Designing a minibinder against a DUF3168 domain

How does a small helical protein grip a surface made mostly of strands and loops? The target, a DUF3168 domain-containing protein from Bacillales, offers aromatic rings, polar side chains and exposed backbone close together, and each calls for a different kind of partner. All structures and binding outcomes here are computed, and none has been measured.

Target sequence: MRMAEVESYVKSLVPHTYYAYSFPTTGRDDSVVILINGGFPTEETGVRRPSIQLLVRGTPNDKAGAEEMAYRLYDAMKFKRDFMIGETSVVEMKAMQSAPTWTGEDGAKRPIFSLNFETTIRN

Starting binder, 87 residues: MSSKEREELKKVLKRRFKKLMKNMSEELKQYVDQTMRSLLNYVDEMDDEDFEERKHDLSDDENIIQLVKYVPQHFQQVQRRLKKEKS

The predicted pose of the binder on its target:
């Protein structure tokens, strides 16, 4: 499962500005960082469970706007079955939380919410 | 050309992640190690334009520190979920 494919998939659900792994210095305030995290624990059956994490950032002092975007992404991704991310067959994707997680503000008072999804992929 | 620069960026990333992982539990180390491997693969898979645009941001100390901050929070949520499912 490749970052470019995950980005294309997430953009297809919610058009927005996305960046991989970190917010660029010159990036938009209102944007989303995508991380592909290692699945935990190592699967006893050999089944791979990569995680998709989204860091949803808003404009300075606009927590409500960032939260609204986080809920749009959460609702779009919280439970899906039997679909493709690029060439990767995803058996199931589910949110690891019942609502977006507030993580605070960065140094420029831009609010950040975290979304965490676990996938089960077919080899 | 860009292959050499990509290898240098990957060396920096590996060094920084190893340093930050030094005091982590073995389970968290494995989780963060997989995240690091995904980032290293991304560095290899980027086209040259994206690489030139992002190479300094991706190697920035503050961004790596923040990445390691957010990944453990995700790991804790996964552990809580797995505990419930086993119960």
């Amino acid at each position: 499962m490749r970052m470019a494919e995950v980005e294309s998939y997430v953009k297809s659900l919610v058009p927005h500005t996305y960046y991989a792994y970190s917010f660029p210095t010159t990036g938009r305030d209102d944007s989303v960082v995508i991380l592909i995290n290692g699945g935990f624990p190592t699967e006893e059956t050999g089944v791979r469970r990569p995680s998709i994490q989204l860091l949803v950032r808003g404009t300075p002092n606009d927590k409500a706007g960032a939260e609204e975007m986080a809920y749009r992404l959460y609702d779009a991704m919280k439970f899906k079955r039997d679909f493709m991310i690029g060439e990767t067959s995803v058996v199931e994707m589910k949110a690891m939380q019942s609502a977006p997680t507030w993580t605070g503000e960065d140094g420029a008072k831009r609010p950040i919410f975290s979304l965490n999804f676990e996938t089960t992929i077919r080899n | 050309m860009s292959s050499k620069e990509r290898e240098e960026l990957k060396k920096v990333l590996k060094r920084r992640f190893k340093k930050l992982m030094k005091n982590m539990s073995e389970e968290l180390k494995q989780y963060v190690d997989q995240t690091m491997r995904s980032l290293l693969n991304y560095v290899d898979e980027m086209d040259d334009e994206d690489f030139e645009e992002r190479k300094h941001d991706l190697s920035d100390d503050e961004n790596i520190i923040q990445l390691v901050k957010y990944v453990p929070q995700h790991f804790q949520q996964v552990q809580r979920r797995l505990k419930k499912e086993k119960s």

The binder meets the target through its second, third and fourth helices. Every edit is to the binder, and each design is built on and compared with the running best, initially the starting sequence.

How would binding shift if the binder took on glutamate 27 to tyrosine and leucine 82 to lysine? It would likely weaken, so both edits are dropped. Position 27, in helix 2, only grazes target Phe40 in either form. Leu82, in helix 4, rests against that ring, whereas lysine finds no lasting partner. The loss cannot be assigned to either edit.

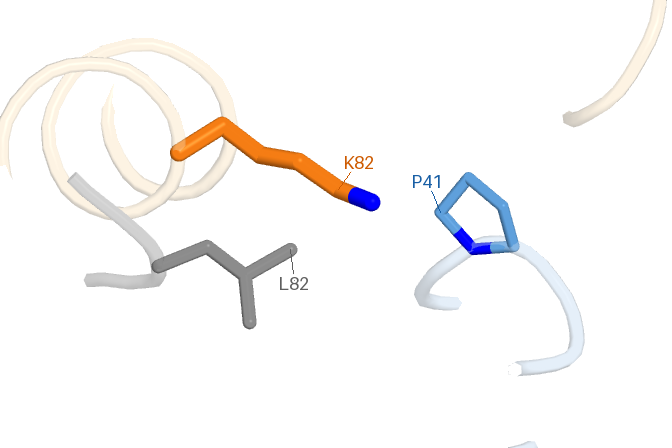
Leucine 82 to lysine near target Pro41, with the old binder laid onto the new pose, the old side chain gray, the new one orange and the target blue. In every panel, a dashed line is a polar contact in that particular model; the text follows the consensus of the predictions, so the two can differ.

What do leucine 67 to methionine and leucine 82 to glutamate do to affinity? They are predicted to raise it, and this design becomes the running best. Met67, in helix 4, keeps leucine's contacts with target Tyr21 and Leu35, and its flexible chain may fit them more comfortably. Glu82 gives up target Phe40, so that contact appears dispensable. Neither edit can take the credit alone.

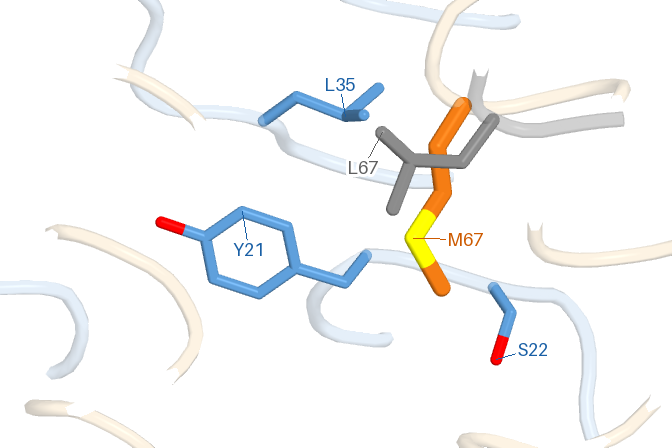
Leucine 67 to methionine beside target Tyr21, Ser22 and Leu35.

Which binds more strongly, the running best or a design with glutamine 34 to isoleucine and methionine 67 to serine? The running best is predicted to, and it stays. Position 34, in helix 2, lies against target Gly38 either way. Ser67 still touches target Leu35 but trades packing against Tyr21 for a hydrogen bond to its backbone. Lost nonpolar contact is a plausible cause, though the edits are not separated.

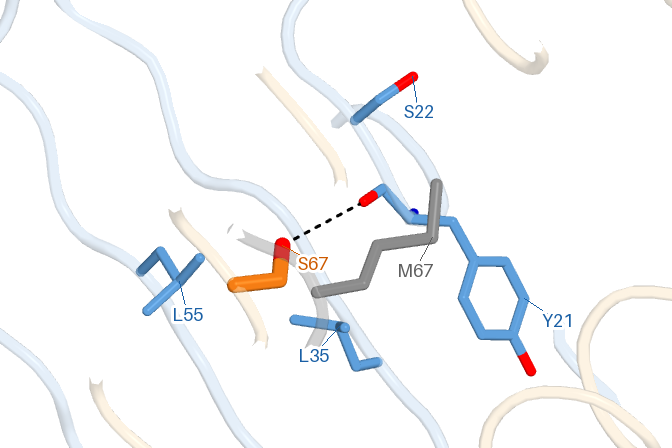
Methionine 67 to serine among target Tyr21, Ser22, Leu35 and Leu55.

How does arginine 37 to valine alter the interaction? The modelled interaction is essentially unaltered, and the edit is not kept. Neither side chain at this helix 2 position holds a contact with the target, which probably explains why losing the charge matters so little.

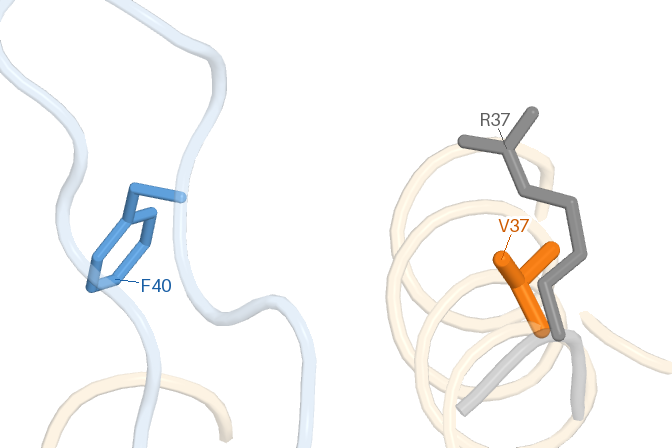
Arginine 37 to valine, with target Phe40 nearby.

What would happen to binding with threonine 35 to valine and leucine 39 to asparagine? It would probably weaken sharply, and both edits are discarded. In the running best, these helix 2 residues do different jobs: Thr35 touches target Asn37 and hydrogen-bonds to the Gly38 backbone, while Leu39 leans on target Tyr21. Valine lacks the hydroxyl, and asparagine puts a polar amide by the ring. Either could hurt, but the variant cannot be placed reliably enough to show its contacts.

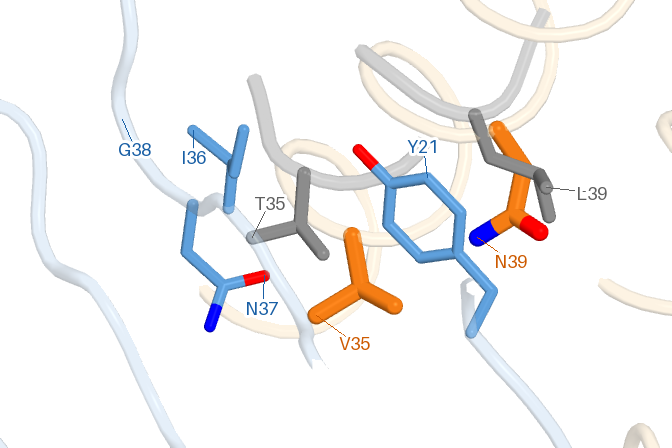
Threonine 35 to valine and leucine 39 to asparagine, with target Tyr21, Ile36, Asn37 and Gly38.

What do leucine 39 to glutamate and aspartate 57 to methionine do to affinity? They greatly reduce predicted affinity and are not kept. Asp57, in helix 3, touches target Pro24 and hydrogen-bonds to both the backbone and side chain of Thr25. Methionine is poorly equipped for that, and glutamate brings a charge to the position facing target Tyr21. With no trustworthy pose for the variant, these remain chemical inferences.

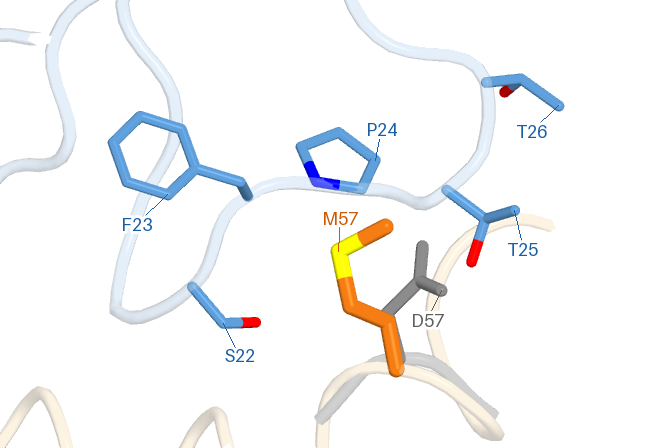
Aspartate 57 to methionine by target Pro24 and Thr25, with the variant laid onto the earlier pose.

How does a design with serine 38 to threonine and methionine 67 to leucine rank against the running best? The running best is predicted to bind far more strongly and stays. Ser38, in helix 2, only brushes target Tyr21 and Ile36, while threonine settles against Ile36. Leu67 touches target Tyr21 and Leu35 just as methionine does. These contacts do not explain so large a drop.

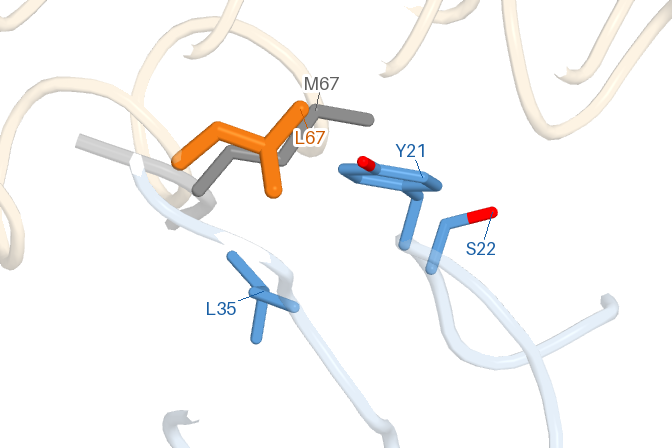
Methionine 67 to leucine beside target Tyr21, Ser22 and Leu35.

How does methionine 67 to valine alter the interaction? The modelled interaction is diminished, so methionine stays. Valine keeps target Leu35 but loses Tyr21, and binder Tyr31 loses its hydrogen bond to target Ser51. This single edit suggests that being nonpolar is not enough at position 67, where a short, branched side chain seems to lack the reach.

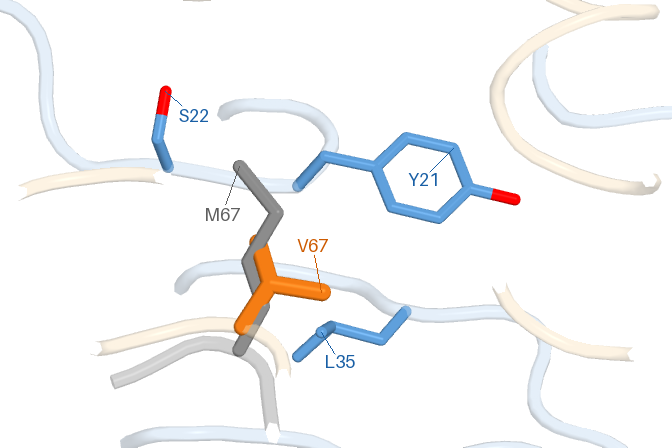
Methionine 67 to valine beside target Tyr21, Ser22 and Leu35.

How would binding shift with glutamine 77 to threonine? It would probably not shift, and glutamine is retained. Gln77, in helix 4, lies against target Met96, which the shorter threonine leaves behind. The pose moves: binder Thr35 loses target Asn37 and Gly38, while binder Tyr70 gains a backbone hydrogen bond with target Gln53. Such gains and losses may cancel.

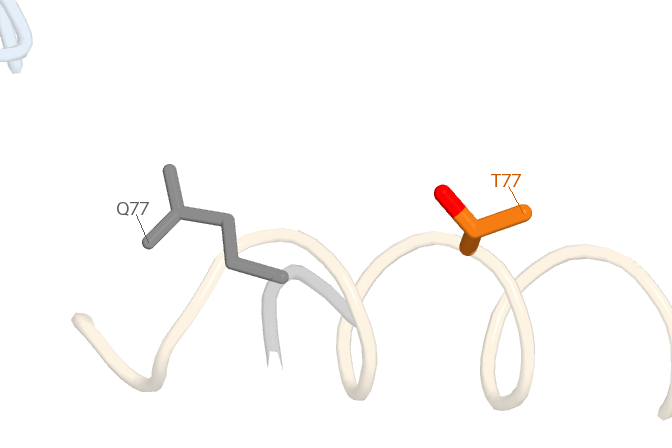
Glutamine 77 to threonine, with the old binder laid onto the new pose and no target residue close enough to draw.

What do glutamate 45 to aspartate and arginine 54 to serine do to affinity? They are expected to reduce it, and both are dropped. Asp45, in helix 2, preserves the salt bridge to target Arg2, though not the packing. Arg54, in helix 3, hydrogen-bonds to the target backbone at Ala20 and Ser22 and to the Ser22 side chain, and touches Pro24. Serine does none of this, making it the likelier cause.

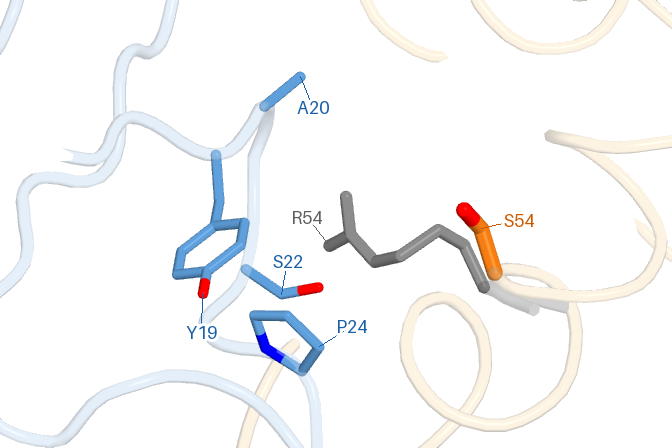
Arginine 54 to serine facing target Tyr19, Ala20, Ser22 and Pro24.

Which binds more strongly, the running best or a design with asparagine 41 to phenylalanine and arginine 54 to leucine? The running best does by a wide predicted margin, and it stays. Asn41, in helix 2, has no regular target partner, and the variant's placement is too uncertain to say what phenylalanine does. Leucine cannot donate arginine's hydrogen bonds to target Ala20 and Ser22, a plausible liability, although Phe41 may contribute.

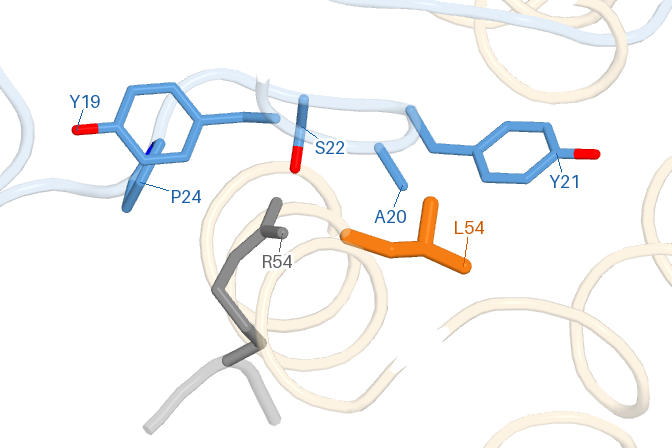
Arginine 54 to leucine near target Ala20, Ser22 and Pro24, with the variant laid onto the earlier pose.

How does aspartate 57 to methionine, on its own, alter the interaction? The modelled interaction is greatly diminished, so aspartate stays. Methionine still touches target Pro24, but all contact with Thr25 disappears, and binder Arg54 slips off Pro24. This loop seems to need a hydrogen-bond acceptor. The edit could also account for the earlier drop, when it came with Glu39.

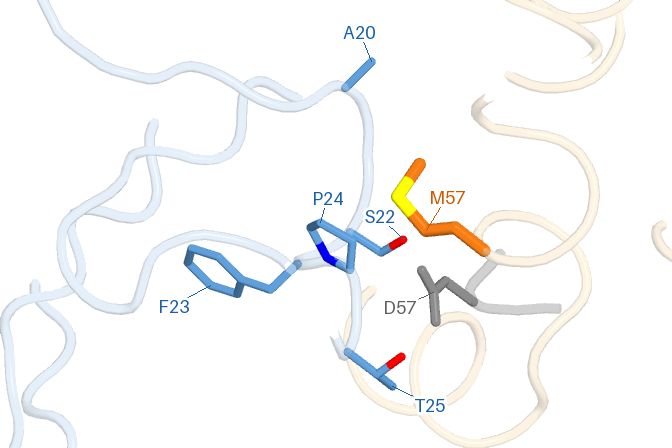
Aspartate 57 to methionine along the target loop at Ser22, Phe23, Pro24 and Thr25.

How would binding shift if the binder took on serine 38 to asparagine and histidine 74 to asparagine? It would probably strengthen, and both edits enter the running best. Where serine makes only glancing contact, Asn38 hydrogen-bonds to the target backbone at Ile36 and Gly38. In helix 4, Asn74 stays against target Asn116 but gives up histidine's hydrogen bonds to it and to Ser51. An amide suits exposed backbone because it both donates and accepts, so Asn38 is the more apparent explanation, though it is not tested alone.

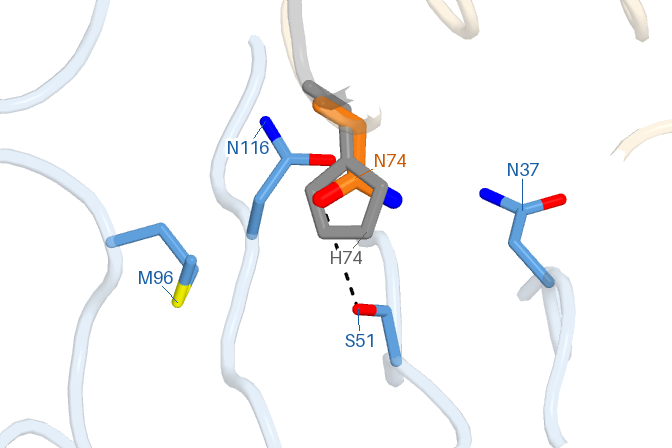
Histidine 74 to asparagine among target Asn37, Ser51, Met96 and Asn116.

What do leucine 39 to phenylalanine and valine 78 to isoleucine do to affinity? They leave predicted affinity about where it is and are not carried forward. Phe39 lies against target Tyr21 as leucine does. In helix 4, Val78 just skims target Glu118, while isoleucine reaches Met96. Larger nonpolar residues appear tolerated as a pair, without clear benefit.

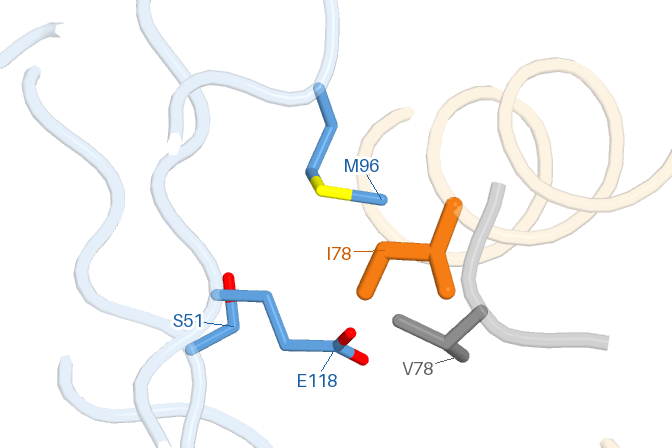
Valine 78 to isoleucine near target Ser51, Met96 and Glu118.

How does leucine 58 to isoleucine rank against the running best? The running best is predicted to bind more strongly, so leucine stays. Leu58, in helix 3, lightly touches target Ala20, Tyr21 and Ser22, and isoleucine only Ser22. Such faint contacts explain little. Branching nearer the backbone may disturb the helix that carries Arg54 and Asp57.

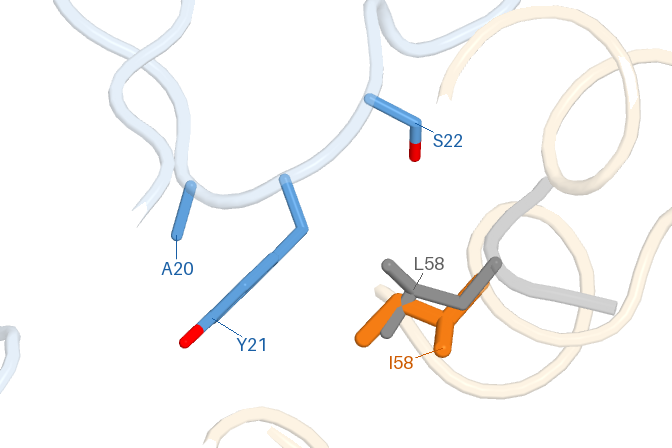
Leucine 58 to isoleucine beside target Ala20, Tyr21 and Ser22.

How does proline 72 to serine alter the interaction? The modelled interaction is enhanced, and this design becomes the running best. Neither residue holds a target contact, so the effect is presumably indirect. Proline lacks a backbone NH, and replacing it may relax helix 4. Binder Val71 now meets target Asn37 and binder Asp57 gains hydrogen bonds to target Thr25, although Met67 loses target Leu35.

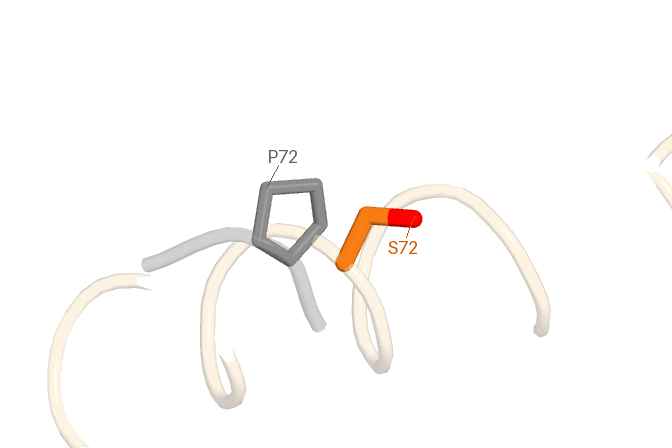
Proline 72 to serine, with no target residue close enough to draw.

How would binding shift with leucine 39 to aspartate and tyrosine 70 to arginine? It would likely weaken, and neither edit is kept. Asp39 still touches target Tyr21, but sets a charge against the ring. Arg70, in helix 4, keeps the backbone hydrogen bond with target Gln53 and the contact with Leu55, yet loses Thr103. Either edit may be responsible.

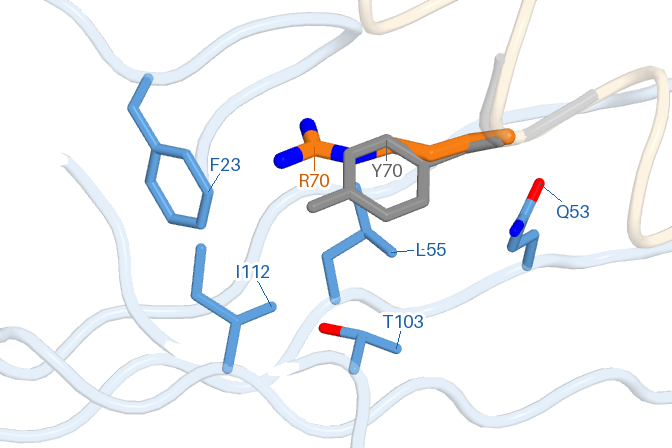
Tyrosine 70 to arginine among target Phe23, Gln53, Leu55, Thr103 and Ile112.

The best design overall carries serine 38 to asparagine, leucine 67 to methionine, proline 72 to serine, histidine 74 to asparagine and leucine 82 to glutamate. It is predicted to bind far better than the start, with a confidently modelled interface.

Final binder: MSSKEREELKKVLKRRFKKLMKNMSEELKQYVDQTMRNLLNYVDEMDDEDFEERKHDLSDDENIIQMVKYVSQNFQQVQRREKKEKS

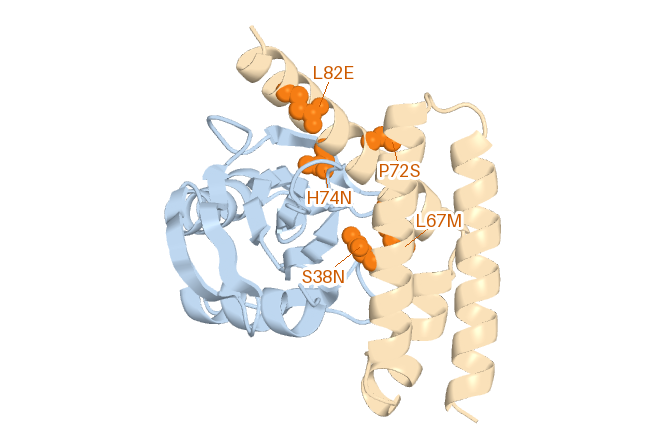
The final complex, with the target pale blue, the binder pale orange and side chains that differ from the start as orange spheres.

The predictions favor polar partners for the target's exposed backbone: Asp57 at target Thr25, Arg54 at target Ala20 and Ser22, and Thr35 and Asn38 along target Ile36 to Gly38. Of these, only Asp57 is tested alone. Around target Tyr21 they favor nonpolar side chains with enough reach, namely methionine at binder position 67 and leucine or phenylalanine at 39. In the final model, binder Tyr42 also covers that ring, Tyr70 meets target Leu55 and Thr103, and Asn74 hydrogen-bonds to target Asn37, Ser51 and Asn116. Binder Glu45, Arg81 and Glu85 form salt bridges with target Arg2, Glu118 and Arg49, respectively.

Binder positions 37 and 77 look more forgiving. The predictions argue against methionine at 57, short side chains at 67, isoleucine at 58 and proline at 72. On the weaker evidence of paired edits, they also discourage polar or acidic residues at 39 and the loss of arginine at 54.